# Mutating a nanobody against a ParE-like toxin domain

The target was a ParE-like toxin domain-containing protein.

Target sequence: MRSAVLPSFWTRYRELTKEIRQSARKAYKLWAENPFHPSLHFKCINNEEAIWSVRITRGYRALGILEKDTVTWFWIGSHDDYEHFFG

Starting nanobody, numbered sequentially along the chain: EVQLVESGGGVVQPGGSLRLSCAASGFSLSTGISYWYRQAAGIERELIARIFEFGETYYVDSVKGRFTISRDNSENTMYLQMNSLRAEDTGLYYCAKLLPDPETYGLLTIWGQGTLVTVSS

Predicted structure:
Amino acid sequence: MRSAVLPSFWTRYRELTKEIRQSARKAYKLWAENPFHPSLHFKCINNEEAIWSVRITRGYRALGILEKDTVTWFWIGSHDDYEHFFG
Amino acid sequence: EVQLVESGGGVVQPGGSLRLSCAASGFSLSTGISYWYRQAAGIERELIARIFEFGETYYVDSVKGRFTISRDNSENTMYLQMNSLRAEDTGLYYCAKLLPDPETYGLLTIWGQGTLVTVSS
């Protein structure tokens, strides 16, 4: 499975703490090896727009659009950030 | 109450232009992802454009170079500028927004009622 990243993702990534950024890199490496590894909780959260979520660590996740064999990552943040971003 | 309301549809000749508006209430268009879709008679709705939080855009090939999505955060309104219109662009045009699902860890799609665009000579 391939990966692409939007500027919107990097903007939010740079606002994370060092610890969460490290967890994000670890989660990405695992995802690249096996996207459906149980700890990632990689799943579709909106069918119409093909939005998929992956768990970074407790309380943090990343969102992407899955088209064909490529995920385009557009967002990363905490659960509270998720509520504000979409709410 | 959350709501999207499209406007600006009408009848136009091939080669003409229209500008559609999508006004949002109950939530902000300045964050998240917003969409334009269209639906011709007898087929499923098709995505035509997206705009992301920091202004990144996506267009399907059939409208690329002819249509432009934009957003005015001060008016909480999104636009679709349609140029070089063709008969195949005829259809009902919807705006859409993803909102959090309070019942799950998922997202819900909120749709407008649609505005009709007819391209005919």

All structures and changes in binding described here were computed, and none was measured.

## E53D and L98Y

We begin with E53D in CDR2 and L98Y in CDR3, which together lowered predicted affinity. In the starting nanobody, Glu53 formed a salt bridge with target Arg12 and touched Phe85, while Leu98 lay against target Glu49, Ile51 and Phe86. The mutant could not be placed reliably. Either a shorter acid or a bulkier ring might have been responsible, and the starting design remained our reference.

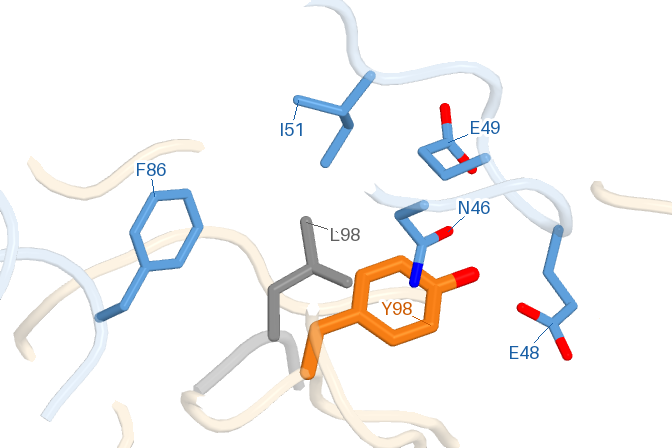
L98Y, with the old side chain in gray, the new one in orange, and target residues including Glu49, Ile51 and Phe86 in blue. Only one of the repeated predictions is pictured each time, with dashes for its possible hydrogen bonds; only those that persist from model to model count as bonds in the text.

## Y105G and L108F

With Y105G and L108F, both in CDR3, the modelled interaction got stronger. Glycine gave up the tyrosine's contact with target His79 but kept its backbone hydrogen bond to Tyr82. Residue 108 only grazed target Asn46 in either form, and nanobody Thr109 lost its hydrogen bond to that asparagine. These contacts did not explain the gain, and neither mutation could be credited alone. Both entered the reference.

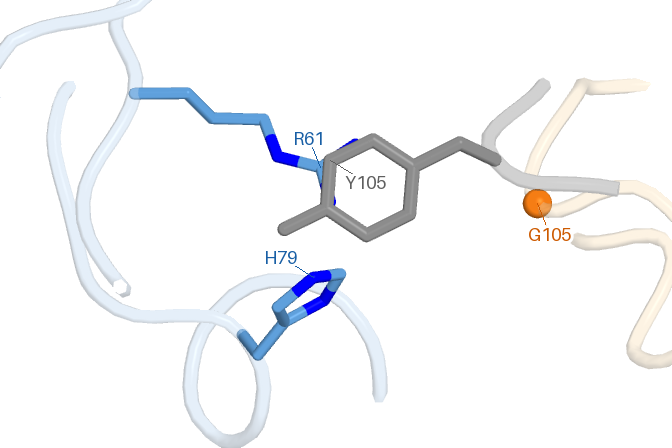
Y105G beside target Arg61 and His79.

## L107E

L107E, also in CDR3, was expected to give a far weaker binder. The leucine had nestled among target Ile45, Ile51, Tyr82 and Phe86, with backbone hydrogen bonds to Ile45 and Asn46. No dependable structure emerged for the mutant, but burying a charge among those largely nonpolar side chains was probably costly. Leucine stayed.

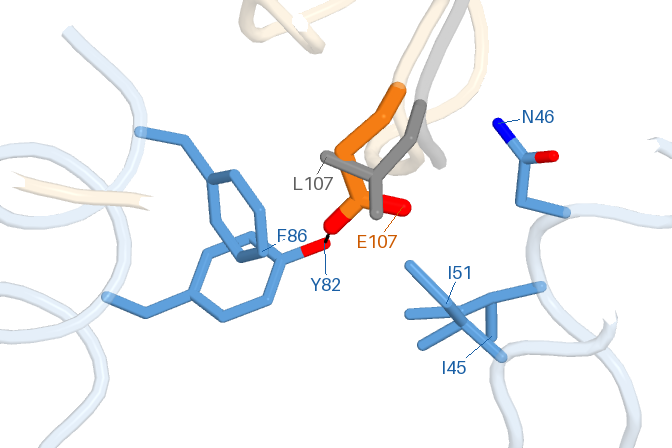
L107E among target Ile45, Asn46, Ile51, Tyr82 and Phe86.

## F52L

In CDR2, F52L left predicted affinity about the same. The phenylalanine had spanned target Leu6, Ile65 and Phe74, whereas leucine held on to Phe74 alone. A smaller hydrophobic side chain apparently sufficed in this background, but it offered no advantage and was not adopted.

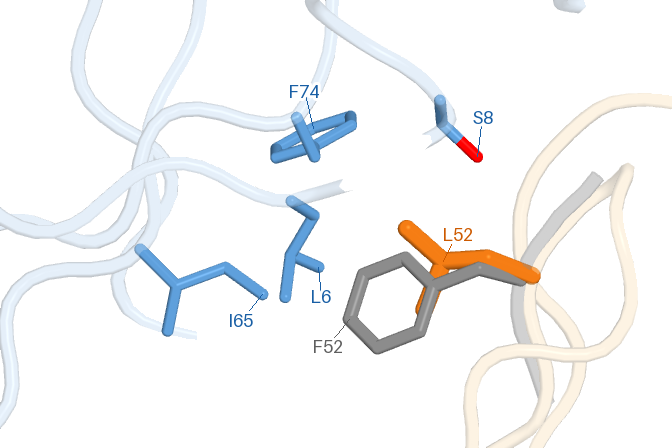
F52L near target Leu6, Ile65 and Phe74.

## G32T

Turning to CDR1, G32T made little difference to the modelled interaction. Glycine's backbone hydrogen bond to target Phe85 gave way to threonine packing against Phe85 and Phe86, while nanobody Leu98 lost touch with Phe86. Gains and losses may have cancelled, and the reference kept its glycine.

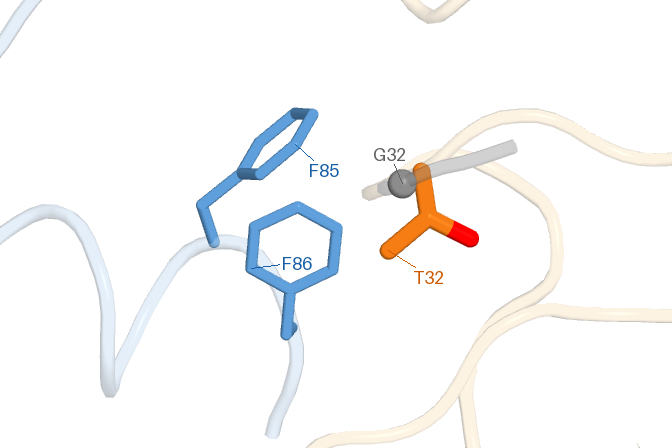
G32T beside target Phe85 and Phe86.

## I33D

Next door, I33D lowered predicted affinity sharply. The isoleucine had rested against target Phe74, and the mutant's position on the target was uncertain. Aspartate is shorter and prefers water to an aromatic face, so the loss of a hydrophobic contact was a plausible cause. The mutation was dropped.

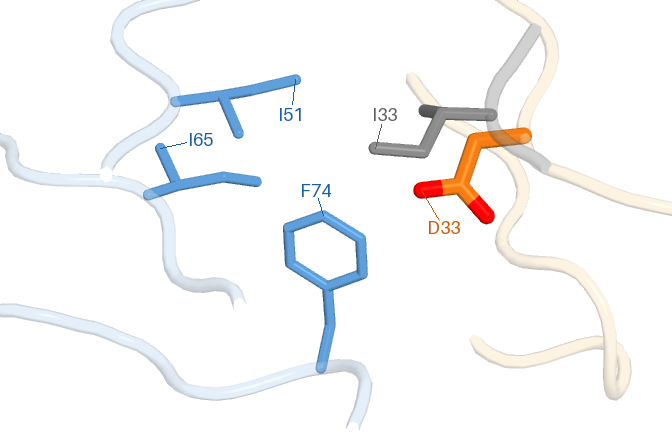
I33D with target Ile51, Ile65 and Phe74.

## L107R

Back in CDR3, L107R weakened the modelled interaction. Arginine made no lasting contact where leucine had both packed and hydrogen-bonded. Nanobody Thr31 and Gly32 also lost their hydrogen bonds to target Phe85, and Leu98 left target Glu49, although nanobody Tyr58 reached target Glu67. Neither charge had suited this site, which suggested a need for nonpolar packing. The reference was unchanged.

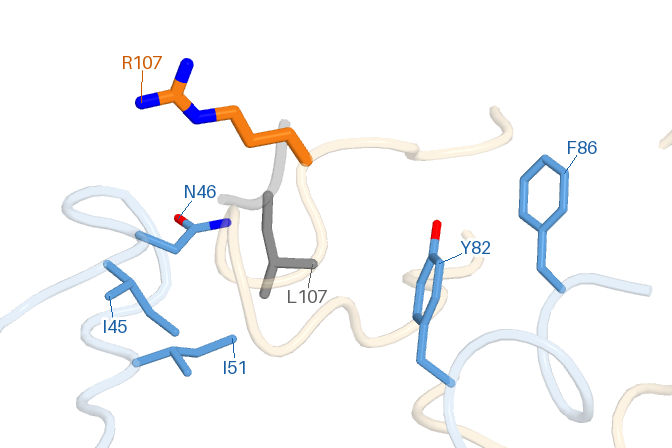
L107R among target Ile45, Asn46, Ile51, Tyr82 and Phe86.

## E56F

The CDR2 mutant E56F was expected to be a stronger binder. Glutamate had touched target Pro7 and Ser8 and hydrogen-bonded to the serine's side chain and backbone. Phenylalanine surrendered those bonds and lay against Pro7. Elsewhere, nanobody Ile33 gained packing with target Phe85, as did Glu53 and Phe54 with target Arg12.

Why might that trade have paid? Aromatic rings pack well against proline, while exposed hydrogen bonds compete with water and often contribute little. E56F joined the reference.

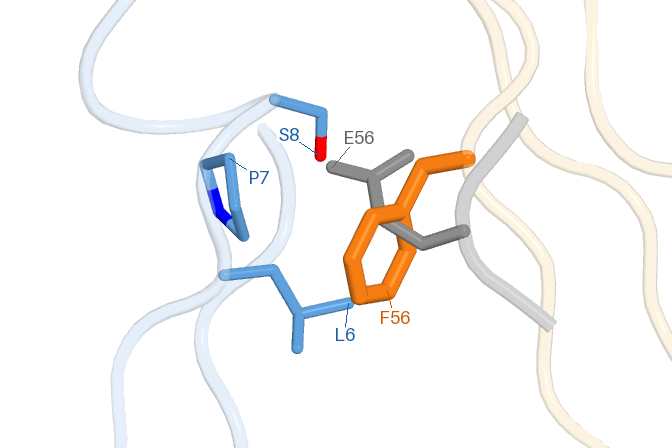
E56F beside target Leu6, Pro7 and Ser8.

## E53S

Predicted affinity was lower with E53S. The CDR2 glutamate had paired with target Arg12 and leaned on Phe85, but serine merely brushed Phe85. Nanobody Thr31 shifted from target Phe85 to Phe86 and Gly87, and Ile33 lost that phenylalanine too. A short, neutral side chain could not replace the salt bridge, which likely contributed to the loss. Glu53 was retained.

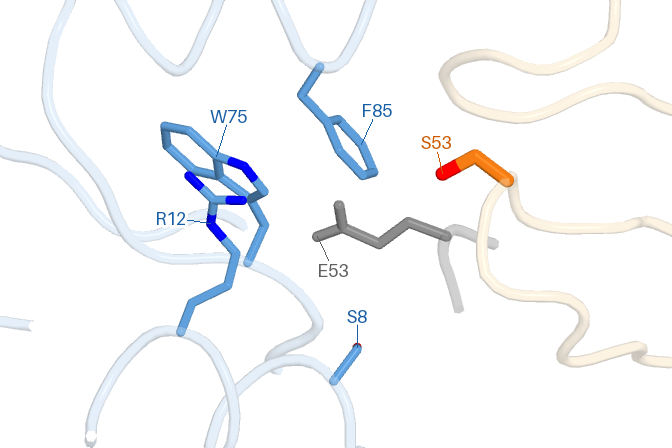
E53S near target Arg12, Trp75 and Phe85.

## R50W and G106M

Combining R50W in CDR2 with G106M in CDR3 made the modelled interaction far weaker. Tryptophan preserved arginine's contact with target Ile65 but not its salt bridge to Glu67. Methionine settled against target Ile45, which glycine had scarcely reached. Meanwhile, nanobody Phe52 exchanged target Leu6 and Ile65 for Ser8, which Phe54 no longer touched.

The lost charge pair and disturbed CDR2 packing were reasonable suspects, though the methionine could not be cleared. Neither mutation was kept.

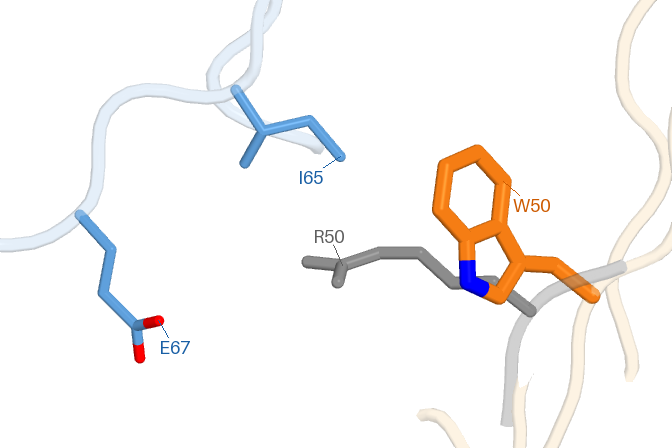
R50W beside target Ile65 and Glu67.

## E53P

E53P gave a much lower predicted affinity. Proline still touched target Phe85 but lost Arg12 altogether, and nanobody Thr31 and Ile33 came away from Phe85. As with serine, the salt bridge was gone. Proline's restricted backbone may also have strained CDR2, which would account for the larger penalty. The reference stood.

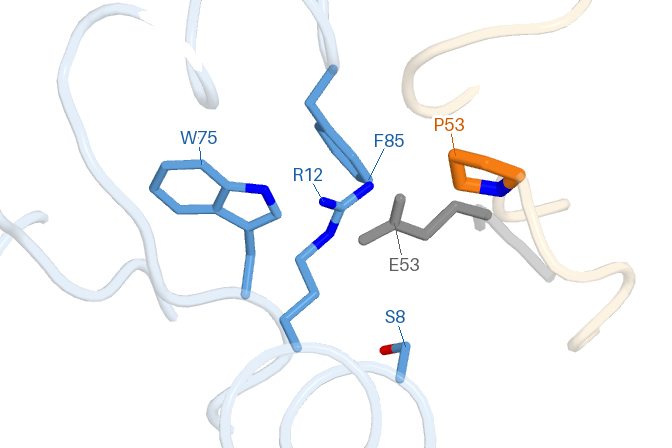
E53P near target Arg12, Trp75 and Phe85.

## P100R

With P100R in CDR3, the modelled interaction got far stronger. Proline had sat against target Phe86 and Gly87. Arginine lay along Glu83 and Phe86 and made a backbone-to-backbone hydrogen bond with the latter. Nanobody Leu107 gained packing with target Asn46, while Leu98 lost target Asn46 and Glu49, and Gly105 lost its bond to target Tyr82.

Unlike proline, arginine has a backbone NH and room to adjust its backbone angles. That difference, along with a positive charge near Glu83, may have explained the gain. This mutant became the reference.

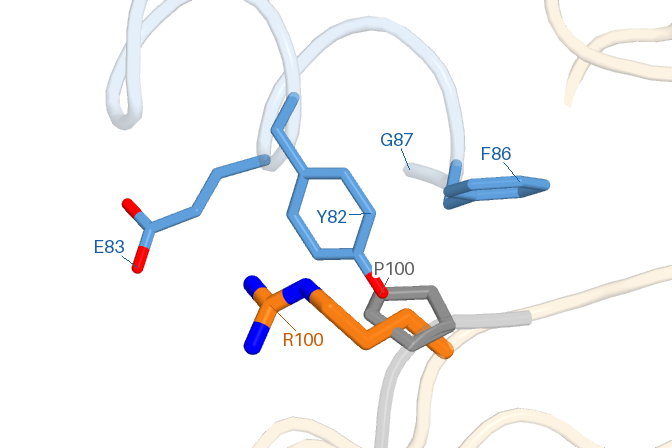
P100R with target Tyr82, Glu83, Phe86 and Gly87.

## F54I

The CDR2 mutant F54I was expected to be a much weaker binder. Phenylalanine had covered Ser8, Thr11 and Arg12 along a target helix, whereas isoleucine reached only Ser8. Nanobody Glu53 also lost its packing against Arg12, and Phe56 traded target Ser8 for Leu6. Hydrophobicity alone seemed insufficient without the ring's breadth, and Phe54 stayed.

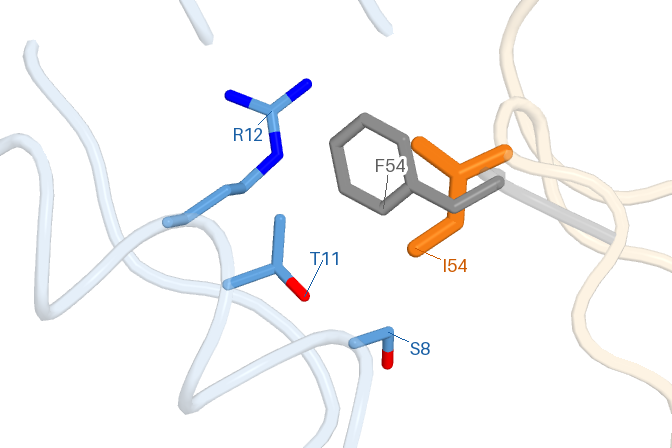
F54I beside target Ser8, Thr11 and Arg12.

## R100K

R100K left predicted affinity essentially unchanged. Lysine kept arginine's contacts with target Glu83 and Phe86, including the backbone hydrogen bond, and added packing against Tyr82 and a salt bridge to Glu83. The additions brought no clear benefit, suggesting that what the two residues shared mattered most. The reference kept arginine.

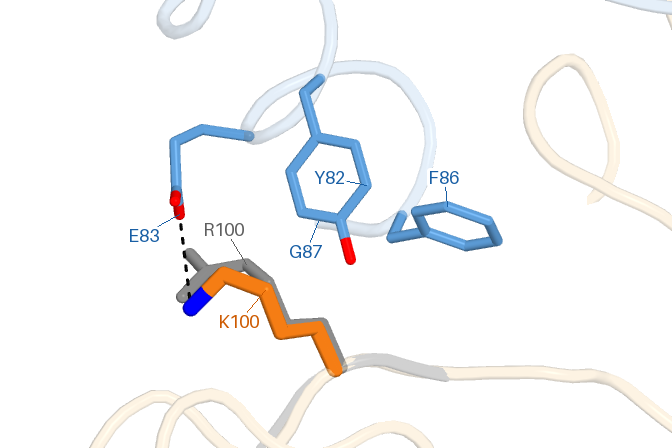
R100K with target Tyr82, Glu83, Phe86 and Gly87.

## F52L alongside Phe56 and Arg100

F52L was then made in the reference carrying E56F and P100R, and here the modelled interaction got weaker. Phenylalanine had again packed against target Leu6, Ile65 and Phe74, but leucine now only skimmed Leu6, Ser8 and Phe74. Earlier it had maintained its packing with Phe74, so tolerance of the smaller residue apparently depended on the surrounding sequence. Phe52 was retained.

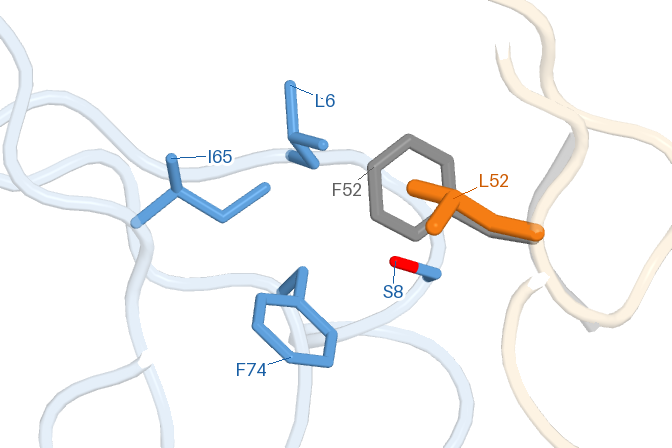
F52L near target Leu6, Ser8, Ile65 and Phe74.

## L107F

Predicted affinity fell steeply with L107F. The ring kept leucine's contacts with target Ile45 and Phe86 but lost both the packing and the backbone hydrogen bond to Asn46. Nanobody Leu98 lost target Ile51, and Arg100 moved from target Glu83 to Tyr82. Taken with the charged mutants, this suggested that the site required leucine's shape as well as its nonpolar character. The mutation was discarded.

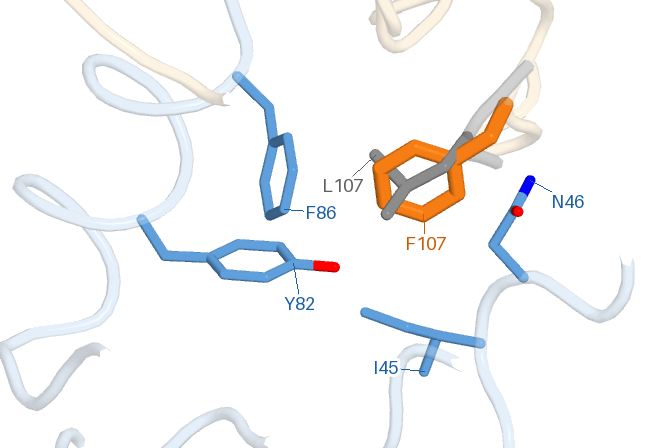
L107F among target Ile45, Asn46, Tyr82 and Phe86.

## E56F, P100R, Y105G and L108F together

The best design of the series carried these four mutations. Its interface was modelled with confidence, and it was expected to be a far stronger binder than the starting nanobody.

Final sequence: EVQLVESGGGVVQPGGSLRLSCAASGFSLSTGISYWYRQAAGIERELIARIFEFGFTYYVDSVKGRFTISRDNSENTMYLQMNSLRAEDTGLYYCAKLLRDPETGGLFTIWGQGTLVTVSS

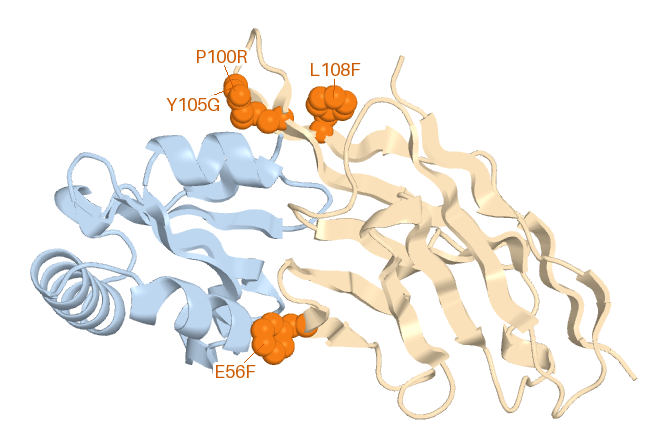
The whole final complex, with the target in pale blue, the nanobody in pale orange, and side chains that differ from the start as orange spheres.

So what did this target ask of a binder? The predictions favored well-fitted hydrophobic side chains: Leu107 against target Ile45 and Phe86, Ile33 against target Phe74 and Phe85, and Phe52 across target Leu6, Ile65 and Phe74. They also favored aromatic rings at nanobody positions 54 and 56, along the target helix from Pro7 to Arg12.

Around that packing, they favored complementary charges, with Glu53 facing target Arg12, and arginine or lysine at position 100 lying near target Glu83 and bonding through its backbone to Phe86. Nanobody Arg50, paired with target Glu67, and Leu98, against target Ile51 and Phe86, also looked worth keeping, although each was changed only in a double mutant. Gly105 and Phe108 were likewise supported only as a pair.

The changes to avoid, on these predictions, were a charge or a phenyl ring at 107, an acid at 33, loss of the glutamate at 53, and smaller aliphatic side chains at 54 or, in the final background, at 52.